Minibinder substitutions against a bacterial L-2-amino-thiazoline-4-carboxylic acid hydrolase

Target sequence: MVRDEMTQAVRSAIEDRAMYLYLLFKEMQAAFGNEKAEAVARRAIFRYGQVKGRAGGPMRLPEDFVEHQMRPGRQEIFEKEVAERSSERCEIRFRYCPLVEAWKRLGATDQELAQLCDIAMEGDHGMLSDTPLELLVPATLAKGDPCCRLVVQLRK

Starting binder, 67 residues: SNFESFEEFKEYILNLMEMDPEIARLAKMFVAEALLKGDISRDQMEEILSGFSPEDRQQVYDMLKAQ

Predicted starting complex, target first:
């Protein structure tokens, strides 16, 4: 049982999905222009996040989000660590993102990386949409920051 | 790093099973592969599969038959 090989296999599956998203998005941009392509992509990924959120069971407190993110297997894929944990606010940092790495290998520019990452975060917003939780992302690997910072807190 | 125990492997697999369907399929393949390579016993495989739905268990058995 080689844990690193299994983690890399999971990362490869996520990278393949990221490649599909990138290529589909570029074709939509060519066909419909950037604004319409982005709107469609955001809506689709938000709905995808809703499906995943309903399948994952209820989340009521920021700590529930941490429990979901930090389970063995899930933690290693993105090299996650907990920076803050309380009943009111949690922060998780991601030091690796298979999506960003796949887009880089496809030749995405810095601007494209930032755009695609922002679009992909609609999935996380969708996941939390039926919960009392909101997600803030003040830093991302896609924008050249040293890690992604995911802050989860109760909605105001 | 490598798993230090069967319990670590089991927990890893069960957590992957709760992810996207494509990742859950990889987790099932990992279990089948571990058995075929001798990394886990048949009893250990059945312990993991006891946490699966009947459909997911059958998929692992089907993967083993395809070998």
């Amino acid at each position: 049982m080689v844990r690193d090989e299994m983690t890399q296999a999971v990362r490869s599956a996520i990278e393949d999905r990221a490649m599909y998203l990138y290529l589909l998005f570029k074709e939509m941009q060519a066909a419909f222009g950037n604004e319409k392509a982005e709107a469609v992509a955001r809506r689709a990924i938000f709905r995808y996040g809703q499906v995943k959120g309903r399948a994952g069971g209820p989340m009521r407190l920021p700590e529930d989000f941490v429990e979901h993110q930090m389970r063995p297997g899930r933690q290693e894929i993105f090299e996650k660590e907990v920076a803050e944990r309380s009943s009111e606010r949690c922060e998780i940092r991601f030091r690796y993102c298979p999506l960003v790495e796949a887009w880089k290998r496809l030749g995405a520019t810095d601007q494209e990386l930032a755009q695609l990452c922002d679009i992909a975060m609609e999935g996380d917003h969708g996941m939390l949409s039926d919960t009392p939780l909101e997600l803030l992302v003040p830093a991302t690997l896609a924008k050249g920051d040293p890690c992604c910072r995911l802050v989860v807190q109760l909605r105001k | 790093s490598n798993f230090e125990s069967f319990e670590e492997f089991k927990e890893y697999i069960l957590n992957l099973m709760e992810m996207d369907p494509e990742i859950a399929r990889l987790a099932k393949m990992f279990v089948a592969e571990a058995l075929l390579k001798g990394d886990i016993s048949r009893d250990q495989m059945e312990e993991i599969l006891s946490g699966f739905s009947p459909e997911d268990r059958q998929q692992v058995y089907d993967m083993l038959k395809a070998q």

The site on the hydrolase runs from Met1 to Arg17 and takes in a second stretch from Arg71 to Ile77. Its nonpolar residues include Met6, Ala9, Val10, Ile14 and Pro72, and its charged ones include Arg3, Arg17, Arg71 and Arg74. The binder meets it mainly through helices 1 and 2 and their adjoining loops. All structures here, and all gains, losses and ties, are computed rather than measured. Each trial changes the binder and is compared with the reference, the best design up to that point.

The first trial is Asn15Trp/Leu16Ser/Asp39Val. In helix 1, Asn15 lies against target Arg71 and hydrogen-bonds with Pro72 and Arg74, while Leu16 touches target Val10. Asp39, in a loop, hydrogen-bonds to the backbone of target Met1. Predicted binding is much weaker, and the variant cannot be placed reliably. Lost hydrogen bonds and lost nonpolar contact may both contribute.

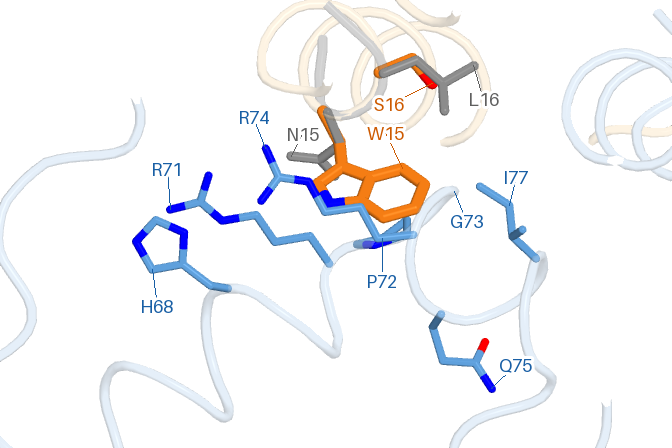
Asn15Trp/Leu16Ser overlaid on the earlier pose near target Arg71, Pro72 and Arg74, with old side chains gray, new ones orange and target residues blue. Only one of the repeated predictions is pictured each time, with dashes for its possible hydrogen bonds; some don't hold up in repeat predictions, and the text doesn't count them.

Tyr12Arg/Asn15Asp/Ile23Arg changes Asn15 along with two larger residues. Tyr12, in helix 1, touches target Arg3, Met6 and Gly73 and hydrogen-bonds to Thr7, and Ile23, in helix 2, rests on target Val10 and Ile14. The set is predicted to be deleterious and gives no dependable pose. Three new charges, one facing a nonpolar patch, are probably hard to accommodate.

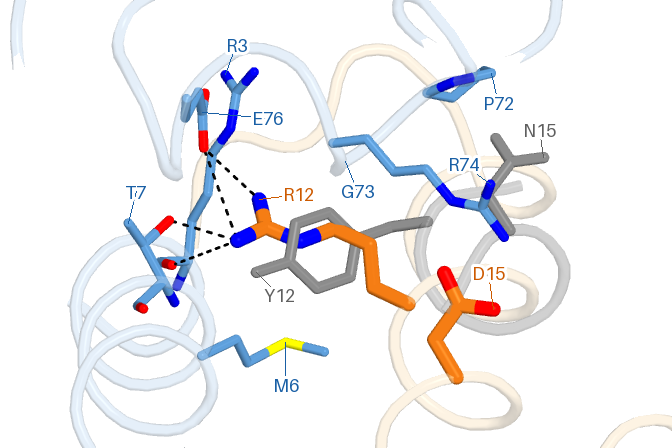
Tyr12Arg/Asn15Asp with target Arg3, Met6, Thr7 and Pro72.

Glu18Lys reverses a charge in helix 1, where the glutamate forms salt bridges with target Arg71 and Arg74. Predicted binding is weaker. The pose is uncertain, but a lysine would likely be repelled by the arginines that attract the glutamate.

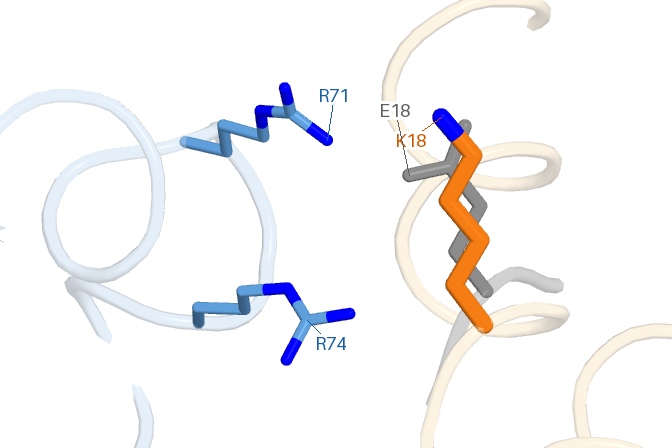
Glu18Lys with target Arg71 and Arg74.

Lys65Ala shortens a residue in helix 4 that has no lasting contact with the target. It is predicted to be neutral. The alanine also stays clear of the target, which probably explains the tie, and the reference keeps Lys65.

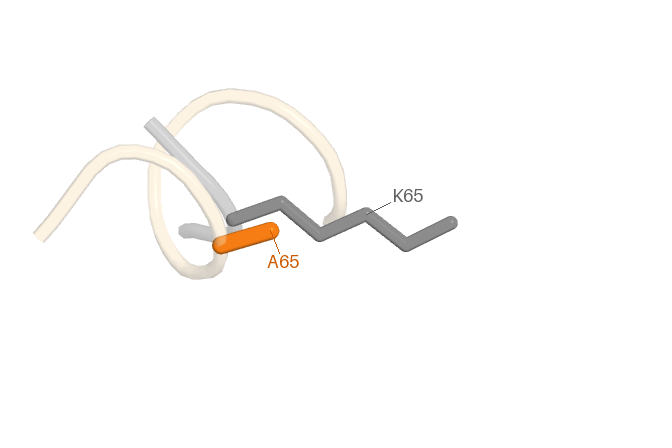
Lys65Ala, with no target residue near enough to show.

Phe3Gln/Glu8Lys alters the binder's N-terminal end. Phe3, in the opening loop, lies against target Met1, Arg3 and Met6, and Glu8, in helix 1, forms a salt bridge with target Arg3. The pair is predicted to be very harmful, leaving the binder without a well-defined position. The missing ring, the positive charge near the arginine, or both could be responsible.

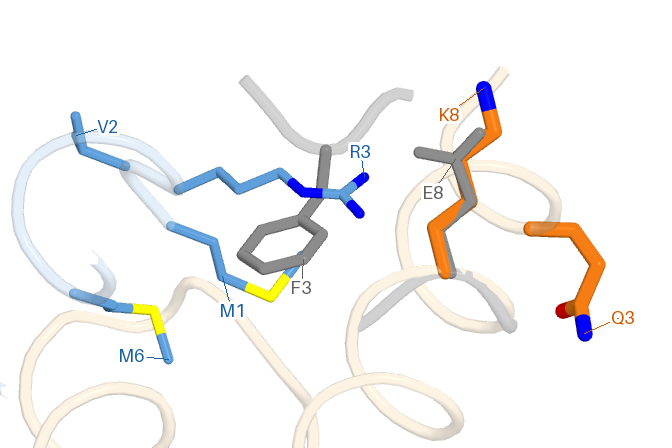
Phe3Gln/Glu8Lys overlaid on the earlier pose, with target Met1, Arg3 and Met6.

Asp20Gly/Glu22Asp changes the loop after helix 1 and the start of helix 2. Asp20 forms salt bridges with target Arg17 and Lys52 and a hydrogen bond with Tyr48, whereas Glu22 only grazes target Ala13 and Arg17. Predicted binding is stronger, and this variant becomes the reference. Gly20 makes little contact, but Asp22 now pairs with Arg17, and binder Met19 gains a backbone hydrogen bond to the same arginine. Binder Tyr12 also reaches target Pro72, and Leu26 replaces Phe30 against target Ala9. Glycine's flexibility may let the loop settle while the aspartate takes over the charge pairing, though this trial cannot separate the two.

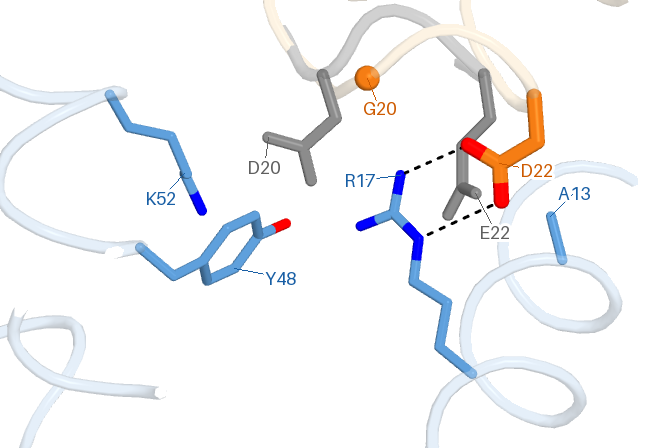
Asp20Gly/Glu22Asp with target Ala13, Arg17, Tyr48 and Lys52.

Asp22Val/Ile23Tyr replaces the new partner of target Arg17 and its neighbor, which now touches target Val10, Ile14 and Arg17. Predicted binding is far weaker, with no reliable pose. Valine cannot form the salt bridge, and tyrosine may be too bulky for the space the isoleucine fills.

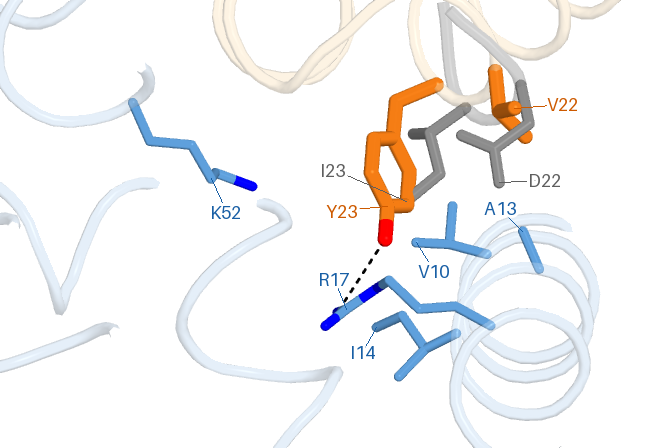
Asp22Val/Ile23Tyr with target Val10, Ile14 and Arg17.

Asn15Tyr/Ile23Leu/Phe30Tyr spans both helices. In this reference Asn15 hydrogen-bonds to target Arg71, Ile23 sits on the Val10 and Ile14 patch, and Phe30 touches target Met6. The combination is predicted to be strongly deleterious, and its placement is uncertain. Asn15Tyr is the largest change in shape, but the two conservative substitutions could matter as well.

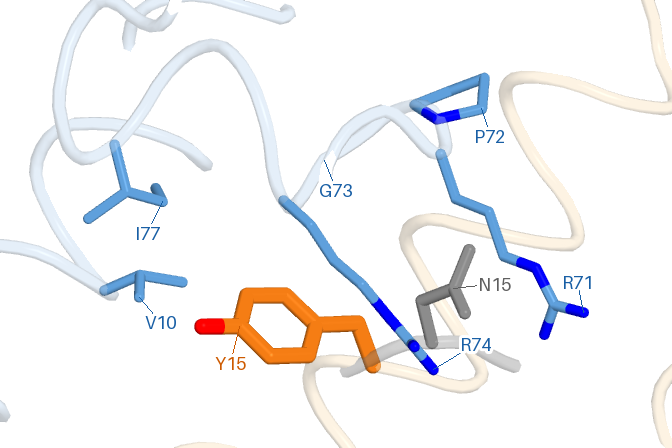
Asn15Tyr with target Arg71, Pro72 and Arg74.

Tyr12Arg is next tried alone. The tyrosine lies among target Met6, Pro72 and Gly73 and hydrogen-bonds to Thr7. The substitution is predicted to be harmful. Arginine keeps the packing contacts and adds a salt bridge with target Glu76, but it loses the bonds to Thr7 and comes close to target Arg3. Binder Phe3 loses contact with Arg3 and Met6, and binder Glu8 loses its salt bridge. Repulsion between the arginines seems to disturb this end of the interface by more than a few gains elsewhere can repay.

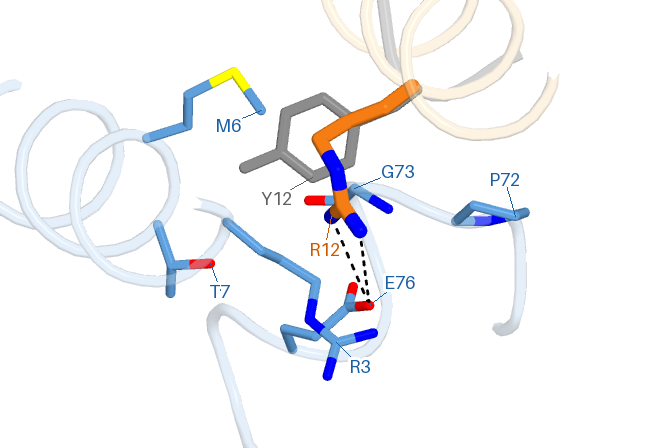
Tyr12Arg with target Arg3, Met6, Pro72 and Glu76.

Glu11Gly removes a helix 1 side chain that leans on target Pro72. Predicted binding is essentially unchanged, so the reference stays. Glycine hardly reaches the proline, binder Glu18 loses its salt bridge with target Arg74, and binder Asn15 and Phe30 gain contacts with Arg74 and Ala9, respectively. Either these shifts cancel or the glutamate at position 11 contributes little.

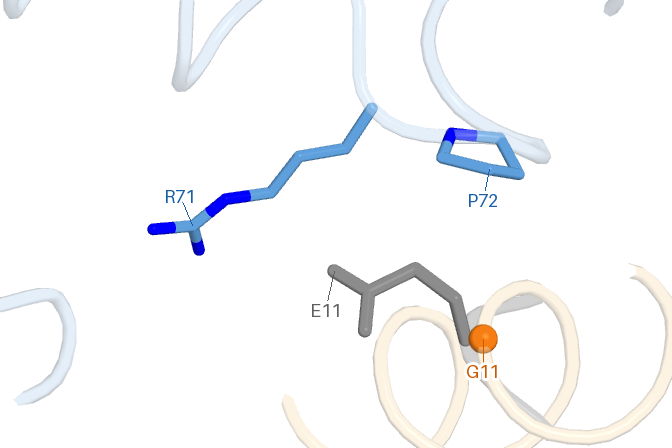
Glu11Gly with target Arg71 and Pro72.

Glu11Met/Tyr12Glu/Leu26Met changes that same glutamate, the tyrosine between target Met6 and Pro72, and a helix 2 leucine that covers target Ala9 and Val10. Predicted binding is much weaker, and no trustworthy pose emerges. Putting a carboxylate in place of the ring is a plausible cause, although the methionines cannot be excluded.

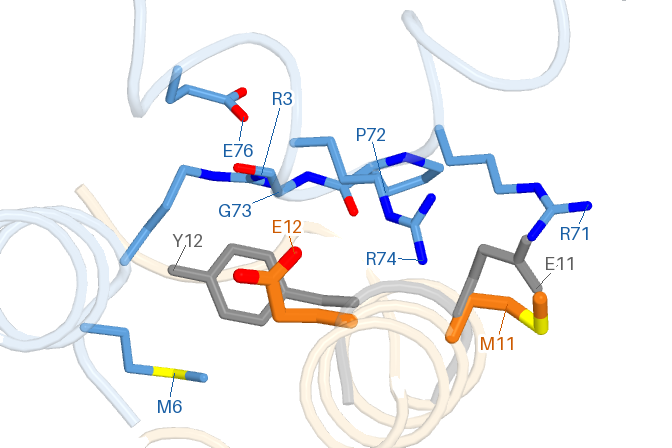
Tyr12Glu/Glu11Met with target Met6, Pro72 and Glu76.

Phe3Val/Glu8Gln returns to the N-terminal end, where Phe3 now touches target Arg3 and Met6 and Glu8 pairs with Arg3. It is predicted to be deleterious. Valine makes no persistent contact, and glutamine only brushes the arginine. The first appears too short and the second lacks the charge, so either loss could account for the result.

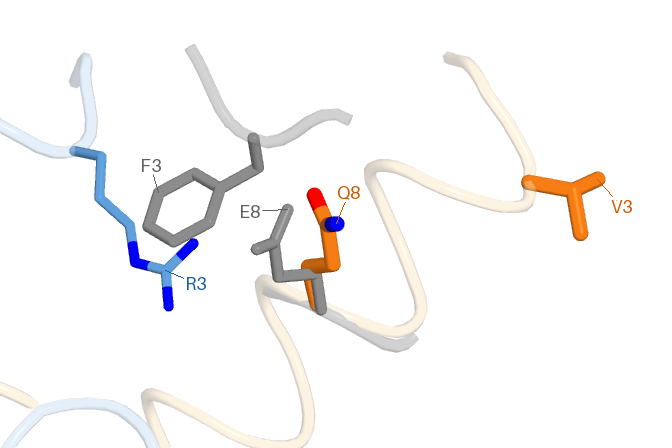
Phe3Val/Glu8Gln with target Arg3, the old binder overlaid on the new pose.

Glu8Tyr/Tyr12Thr/Lys37Leu replaces the partner of target Arg3, the ring beside target Met6 and Pro72, and a helix 2 lysine that just reaches target Met1. Predicted binding is far weaker, and the pose is unresolved. Giving up a salt bridge and a large packing surface together is the likeliest explanation.

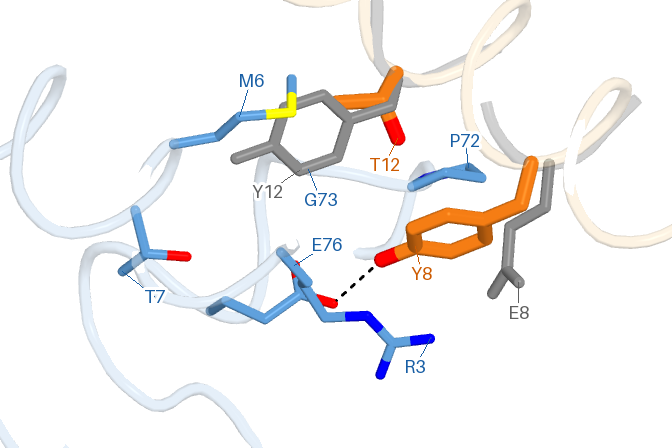
Tyr12Thr/Glu8Tyr with target Arg3, Met6, Thr7 and Pro72.

Phe3Leu exchanges the ring lying against target Arg3 and Met6 for a branched nonpolar side chain. On its own it is predicted to be very harmful, and the binder cannot be positioned with confidence. With the glutamine and valine variants, this suggests that the site prefers a flat aromatic face, which suits both arginine and methionine. The contacts do not explain why leucine fares worse than Phe3Val/Glu8Gln.

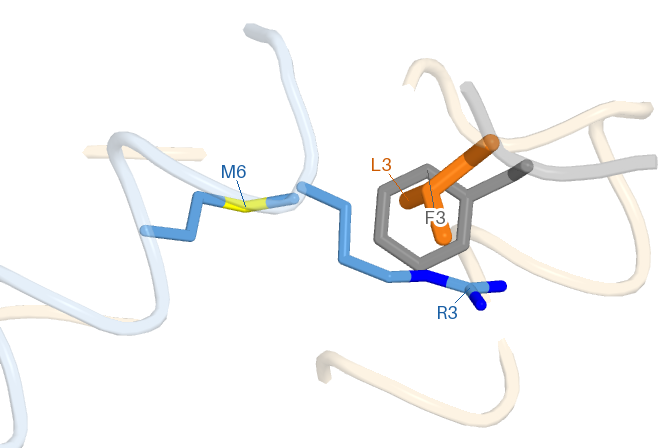
Phe3Leu with target Arg3 and Met6.

Gly20Asp restores the original loop residue while keeping Asp22. The glycine has only a glancing contact with target Arg17. Predicted binding is weaker. The aspartate recovers its salt bridges with target Arg17 and Lys52 and its hydrogen bond with Tyr48, but the backbone bond from binder Met19 to Arg17 disappears, as does the contact of binder Tyr12 with Pro72. Glycine is therefore favored in its own right when Asp22 is present, perhaps because the fit of the backbone matters more here than extra ion pairs.

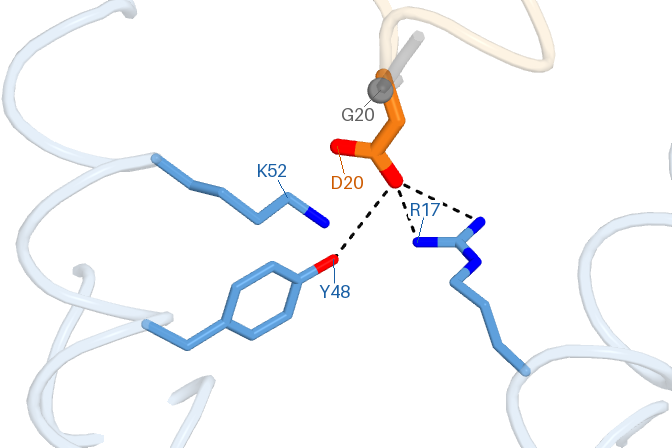
Gly20Asp with target Arg17, Tyr48 and Lys52.

Glu33Leu makes a helix 2 residue nonpolar at the edge of the site, where the glutamate grazes target Met1. It is predicted to be beneficial, and the variant becomes the reference. Leucine touches Met1 just as lightly, while binder Tyr12 gains contact with target Glu76 and Phe30 with target Ala9. That last contact also appears in weaker variants, so the contacts offer no clear explanation.

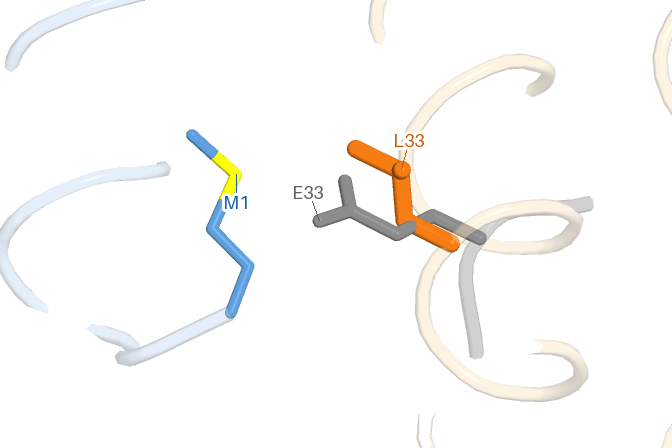
Glu33Leu with target Met1.

Tyr12Phe/Leu33Glu/Glu55His removes a hydroxyl, restores the glutamate at position 33 and changes a residue in helix 4. Tyr12 touches target Met6, Pro72, Gly73 and Glu76 and hydrogen-bonds to Thr7, Leu33 skims target Met1, and Glu55 has no stable target contact. Predicted binding is stronger, and all three substitutions are kept. Phe12 stays on Met6, Pro72 and Gly73 without reaching Thr7 or Glu76. Glu33 now rests against Met1, His55 remains off the interface, and binder Asp39 loses its hydrogen bond to Met1. The ring at position 12 seems to matter more than its hydroxyl, but the gain cannot be assigned to any one substitution.

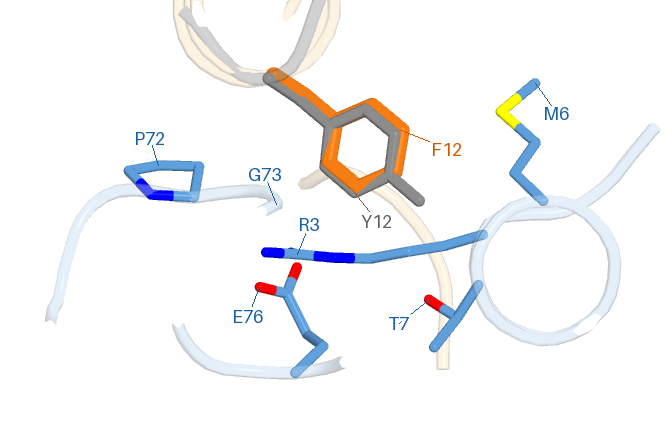
Tyr12Phe with target Met6, Thr7, Pro72 and Gly73.

This last variant is the best overall, with a confidently modeled interface and much stronger predicted binding than the starting binder. It differs from the start by Tyr12Phe/Asp20Gly/Glu22Asp/Glu55His.

Final binder: SNFESFEEFKEFILNLMEMGPDIARLAKMFVAEALLKGDISRDQMEEILSGFSPHDRQQVYDMLKAQ

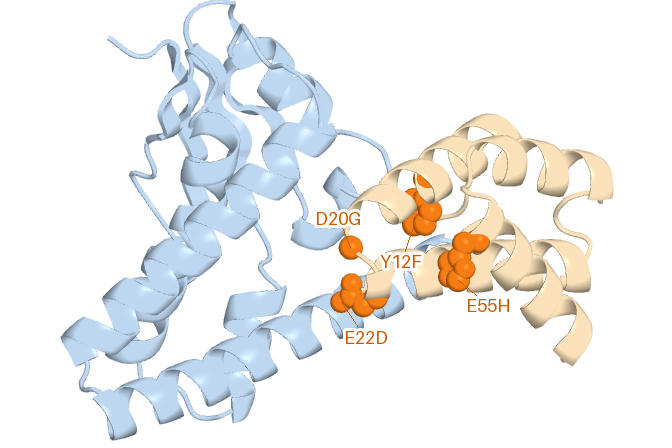
The final complex, with the target pale blue, the binder pale orange and the side chains that differ from the start as orange spheres.

The predictions favor a binder with a nonpolar center and acidic residues facing the target's arginines. Binder position 3 is best served by phenylalanine against target Arg3 and Met6, and position 12 by an aromatic ring against Met6, Pro72 and Gly73. Binder Leu16, Ile23, Leu26 and Phe30 cover the target surface formed by Met6, Ala9, Val10 and Ile14, and Asn15 hydrogen-bonds to the Pro72 backbone. These five were only changed in combination, always unfavorably, so their individual importance is less certain.

Around that center, the favored pairings are binder Glu8 with target Arg3, Glu18 with Arg74, and Asp22 with Arg17, alongside a glycine at position 20 that appears to let Met19 bond to Arg17. Position 65 tolerates alanine and position 11 glycine, while the preference at position 33 is unsettled. The predictions argue against positive charge at positions 12 and 18, against nonaromatic residues at positions 3 and 12, and against aspartate at position 20 alongside Asp22, despite the salt bridges it offers.